# Shaping a minibinder against SsrA-binding protein

The starting design is a 92-residue minibinder with three helices, set against bacterial SsrA-binding protein. All structures and binding effects described here come from computation, and none has been measured.

Target sequence: MSITVNKKAFHDYFVEEKYEAGISLEGWEVKAIRAGRMNIKESYVIIKGGELFLIGMHISPLATASTHVSHDPTRTRKLLLHAKEISKLIGKVERAGYALVPLDLHFVRGRIKLEIGLAKGKKQHDKRADELDKDSKREAQRAMKERQR

Starting binder sequence: DDDEDDEEFEEILEKQLVYAIRTMKEILRSSDLEEVEELVEEFEALVSQLRYLLRLFAEQNPKFKALARRVRAFLDNAVRRVKRRLRELRRQ

Modelled complex:
Amino acid sequence: MSITVNKKAFHDYFVEEKYEAGISLEGWEVKAIRAGRMNIKESYVIIKGGELFLIGMHISPLATASTHVSHDPTRTRKLLLHAKEISKLIGKVERAGYALVPLDLHFVRGRIKLEIGLAKGKKQHDKRADELDKDSKREAQRAMKERQR
Amino acid sequence: DDDEDDEEFEEILEKQLVYAIRTMKEILRSSDLEEVEELVEEFEALVSQLRYLLRLFAEQNPKFKALARRVRAFLDNAVRRVKRRLRELRRQ
């Protein structure tokens, strides 16, 4: 079940493969995400020390989580994937010029998971395309609106 | 609120479809097997991303279920056309 979608990722990138990752979260972060108090817009994934980390995801503490513990809304969070998946992703990023892009947060059996996209920027494709857009755009619009309109 | 989100999702979907359609047209026009094989890989990735988006749209707002069915049917047909073209070139 989807929690939130990183719409900017789909404006900026072509996503070629998708990977599901766990996130190392503190209890207050889990409660805040369940309450819808997070934002993955402008977040990104880095490789450090052979591991993957989510940078820039904002989680706002609930009022009930006040003064007991310091709560950094944008702390770096470790992503949890199988070692084989991590090695494959690192290889593609380093060798083939891919980016790792947060796509969505969702639940799996009550646990919060991050979908990560192995993606390339759309600007490479846009440069070819200005004049060819017209026919393809009409066809896309027909496929979406063939019911009556 | 919801109407603005709906329009943004439809805009994203349309743009992704345009790229997939262009790639399909390049595949159908080309006689170069090596070029077509590369384009088919790109096309399949675009279709996979579109199917993922369609699932997400329908999950977040049930009113997109009919749209998702229409676009999925279009994509299924597009995939069949692309695969047929690839088989034709491989027989040569």

Helix 1 of the binder runs from target K7 and H11 to the target helix bearing S136, E139, A140 and M144. Helix 2 lies against target F10 and strand residues including V5, F14, K18 and D104. Helix 3 meets the target around A143 and M144. Every change below is made in the binder.

## 1. V18->T + R22->D

With V18->T + R22->D, both in helix 1, predicted affinity is about the same. Threonine keeps valine's packing against target S136 and K137. Aspartate gives up arginine's salt bridge to target D133 and puts a like charge nearby, but hydrogen-bonds to that residue's backbone and to target S136. Binder K25 takes over the salt bridge, so gains and losses may cancel. The starting design stays.

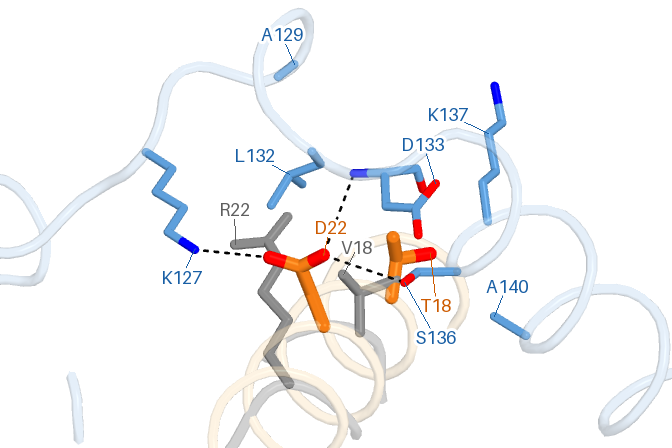
V18->T and R22->D near target L132, D133, S136 and K137, with old side chains gray, new ones orange and target residues blue. Here and below, any dashes link polar atoms that lie close in one sampled model; the text counts only contacts that most of the models share.

## 2. E14->H + R70->K

E14->H + R70->K ranks about level with the starting design and is not kept. In helix 1, E14 hydrogen-bonds to target Q141 and rests against target M144, whose backbone accepts a hydrogen bond from R70 in helix 3. The new complex cannot be modelled reliably, so the tie says little about whether these bonds are dispensable.

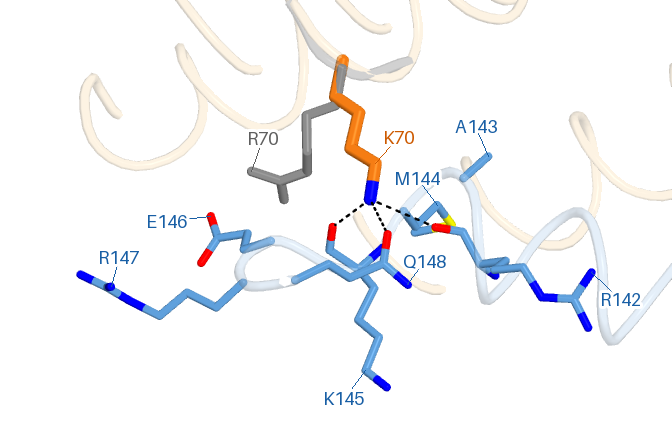
R70->K beside target A143, M144 and K145.

## 3. E8->T + L46->N

The pair E8->T + L46->N is inferior by the score and is dropped. Originally, E8 in helix 1 lies against target K7, and L46 in helix 2 against target F14. The new arrangement is uncertain. Polar asparagine may be a poorer partner for an aromatic ring, though removing a negative charge near the lysine could also matter.

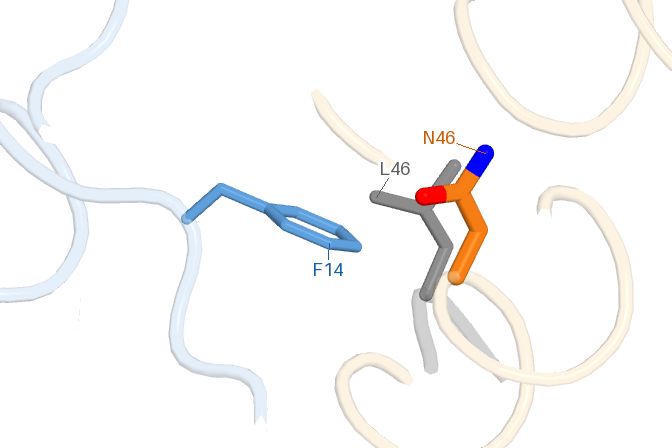
L46->N next to target F14.

## 4. F9->N + E42->I

F9->N + E42->I brings a predicted gain and becomes the best design so far. In helix 1, asparagine hydrogen-bonds to target K7, where phenylalanine only packed. In helix 2, E42 had no lasting contact, whereas isoleucine settles against target F14, a natural hydrophobic partner. Binder Q16 and K25 also gain hydrogen bonds, while binder D5 loses its salt bridge to target K7. Either change could be responsible.

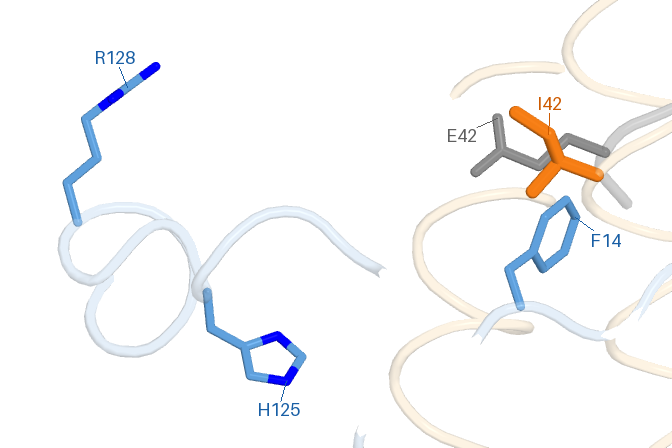
E42->I with target F14, H125 and R128.

## 5. N77->M

N77->M leaves predicted affinity essentially unchanged. Neither side chain at this helix 3 position keeps steady contact with the target, so the added hydrophobic surface presumably has nothing there to cover. N77 stays.

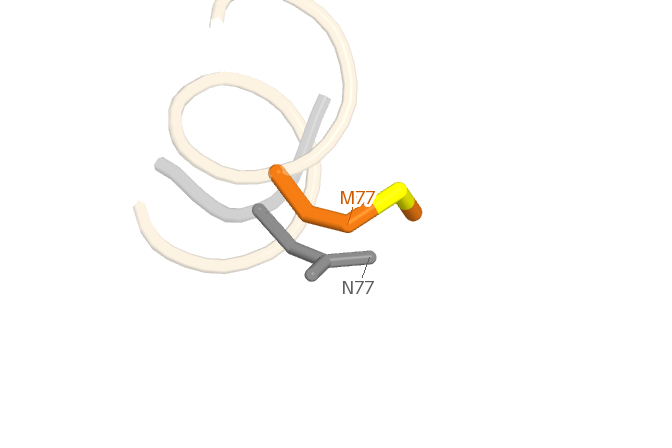
N77->M, with no target residue near enough to be drawn.

## 6. Y52->H

Predicted affinity is far lower with Y52->H, which is discarded. This helix 2 tyrosine does two jobs, packing against target F10 and K18 and hydrogen-bonding to target D104. No dependable structure emerges for the variant. Histidine is shorter and more polar, and probably cannot fill the space while also reaching the aspartate.

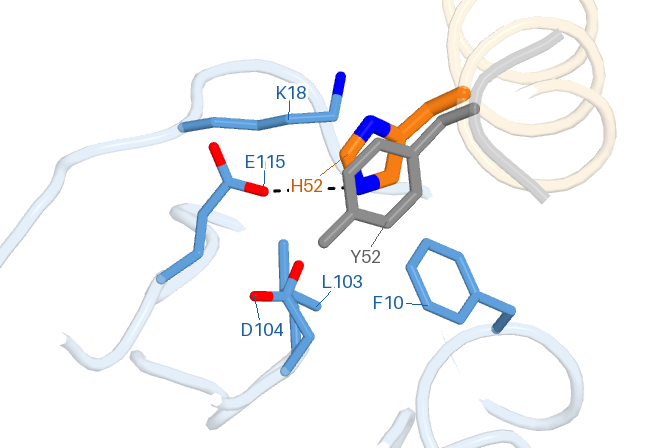
Y52->H among target F10, K18 and D104.

## 7. R22->K

R22->K ranks better and is carried forward. The arginine pairs with target D133. Lysine instead forms a salt bridge with target E131 and a hydrogen bond to the backbone of target R128, despite sitting near that residue's positive charge. Binder Y19 gains packing on target F14, while binder Q49 loses some on target V15. Lysine may simply fit this loop better. Charge alone is a weak explanation, since arginine is also positive and aspartate was tolerated in design 1.

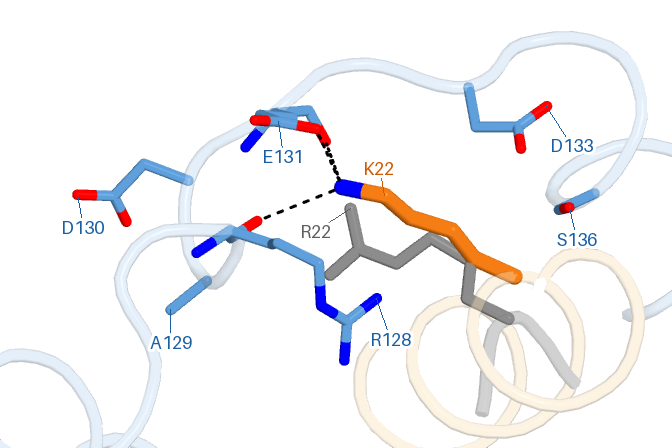
R22->K near target R128, E131 and D133.

## 8. E10->P + E59->D

E10->P + E59->D gives a large predicted loss and is set aside. Binder E10 only grazes target M144, and binder E59 only grazes target S2, so these contacts hardly explain the result. The variant's placement is unreliable. A likely cause is the proline, which lacks a backbone amide hydrogen and may distort helix 1, but it is not tested alone.

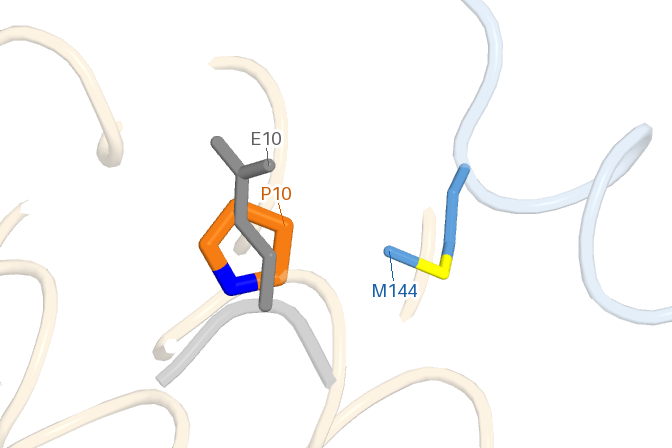
E10->P near target M144.

## 9. E14->D + I42->F

By the score, E14->D + I42->F is far inferior to the best design so far, which stands. The model cannot place this binder with confidence. Aspartate may be too short for E14's hydrogen bond to target Q141, although histidine there carried no clear penalty in design 2. Phenylalanine may crowd the spot where I42 fits against target F14 and D126.

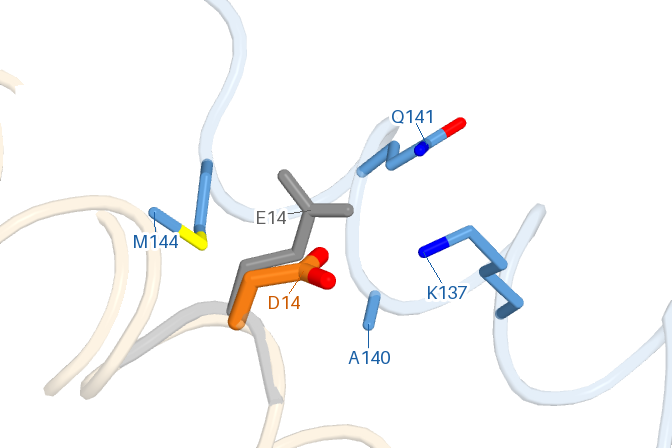
E14->D with target K137, A140, Q141 and M144.

## 10. T23->H + F57->Y

Predicted affinity decreases sharply with T23->H + F57->Y, and neither is retained. T23 in helix 1 hydrogen-bonds to target R128, and F57 in helix 2 leans on target V5 and K7. A bulky histidine might disrupt the first contact, or an added hydroxyl the second. Without a trustworthy structure, both remain guesses.

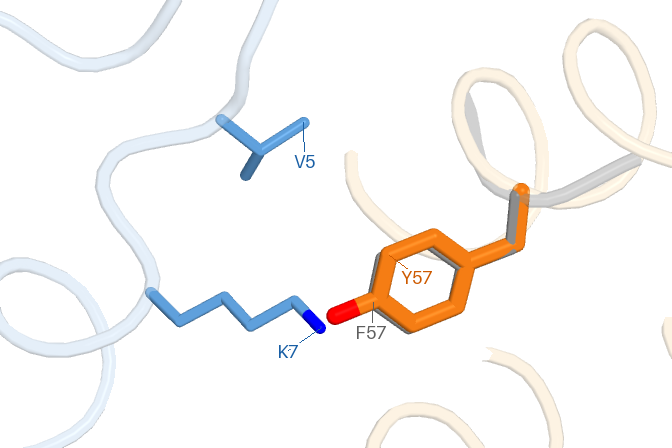
F57->Y beside target V5 and K7.

## 11. E8->Y + Y52->L

E8->Y + Y52->L ranks far worse and is rejected, with its binding geometry unresolved. Tyrosine cannot supply the salt bridge that binder E8 now makes with target K7. Leucine at binder position 52 is hydrophobic, but has neither a ring to lay against target F10 nor a hydroxyl for target D104. Design 6 suggests that losing Y52 could be enough to explain the drop.

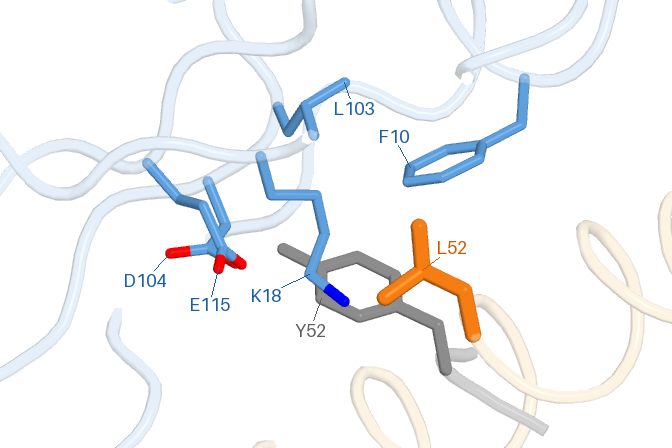
Y52->L with target F10, K18 and D104.

## 12. K25->M + Y52->L

For K25->M + Y52->L, predicted affinity is much lower, so the best design so far is unchanged. Methionine removes the charge that lets K25 in helix 1 pair with target E139, and leucine again removes the tyrosine's hydrogen bond to target D104. No convincing complex is modelled. Every design lacking Y52 has fared badly, so the cost of changing K25 cannot be separated out.

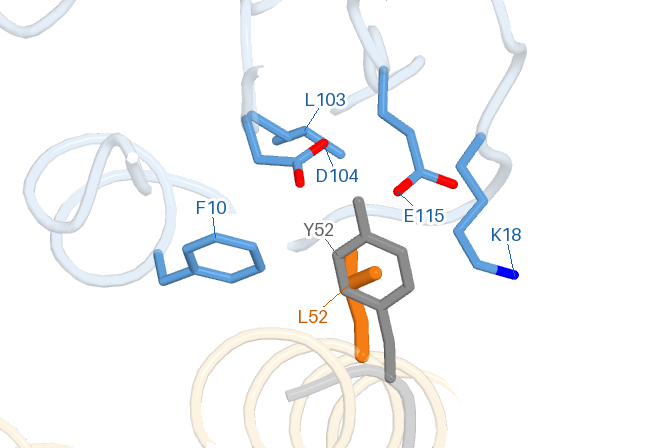
Y52->L amid target F10, K18, L103 and D104.

## 13. V18->A + A45->T

Predicted affinity increases greatly with V18->A + A45->T, and both changes are kept. Alanine preserves the contacts with target S136 and K137 and adds target L132. A smaller side chain may let helix 1 sit closer, consistent with valine-sized threonine bringing no gain in design 1. In helix 2, T45 packs against target F14, which alanine scarcely reached. The gain belongs to the pair, and comes despite binder K22 losing its salt bridge to target E131 and binder F74 its contact with target E139.

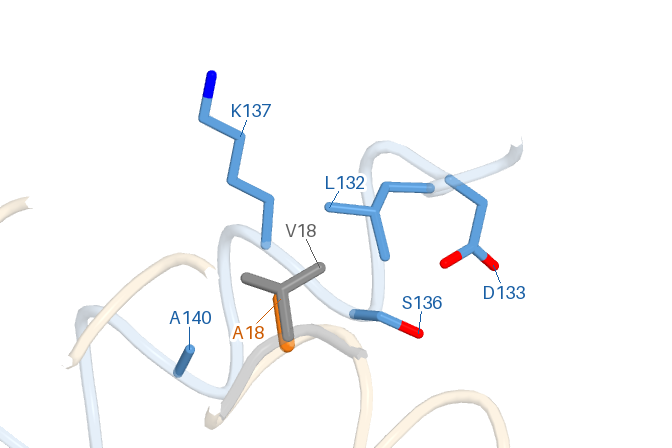
V18->A facing target L132, S136 and K137.

## 14. F74->Y

F74->Y produces no clear predicted gain or loss, and F74 remains. In helix 3, tyrosine keeps the packing against target A143 and adds both packing and a hydrogen bond with target E139. Such a bond may do little more than replace the ones these groups make with water.

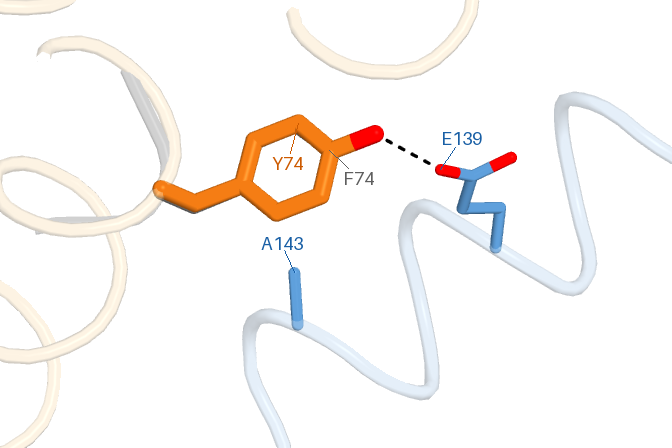
F74->Y next to target E139 and A143.

## 15. M24->R

M24->R ranks about the same as the best design so far and is not adopted. The helix 1 methionine has no persistent target contact, while arginine forms a salt bridge with target E139. Binder K25 already pairs with that glutamate, so a second positive partner may add little.

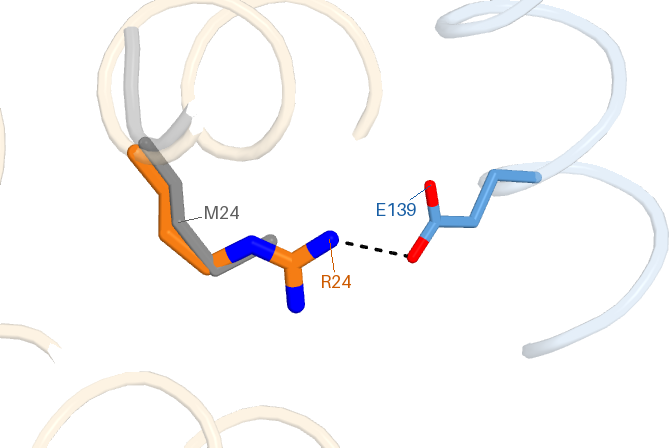
M24->R near target E139.

## What this target wants from a binder

Design 13 is the best overall, carrying F9->N, V18->A, R22->K, E42->I and A45->T. It ranks far better than the start, and its interface is predicted with confidence.

Final binder sequence: DDDEDDEENEEILEKQLAYAIKTMKEILRSSDLEEVEELVEIFETLVSQLRYLLRLFAEQNPKFKALARRVRAFLDNAVRRVKRRLRELRRQ

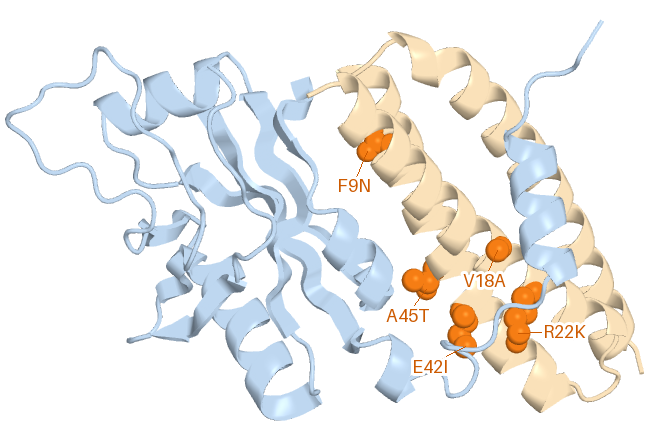
The whole final complex, with the target pale blue, the binder pale orange and side chains that differ from the start as orange spheres.

The predictions most clearly favor tyrosine at binder position 52, with its ring against target F10 and K18 and its hydroxyl bonded to target D104. They also favor surrounding target F14 with modest side chains that offer nonpolar surface, as binder I42, T45 and L46 do, though the evidence comes from paired changes.

Along helix 1, the favored design has small A18 against target L132, S136 and K137, and lysine at position 22 beside the target's loop. Binder E8 and N9 give target K7 polar partners, binder T23 and E26 do so for target R128, and binder K25 pairs with target E139. Hydrophobic binder residues L13, L67 and V71 cover target M144, although their importance is untested.

The predictions argue against replacing Y52 with histidine or leucine and, less firmly, against proline within helix 1, a bulky ring at position 42 or a polar residue at 46. Extra partners for target E139, or a hydrophobic side chain beyond the target's reach, bring no clear predicted benefit.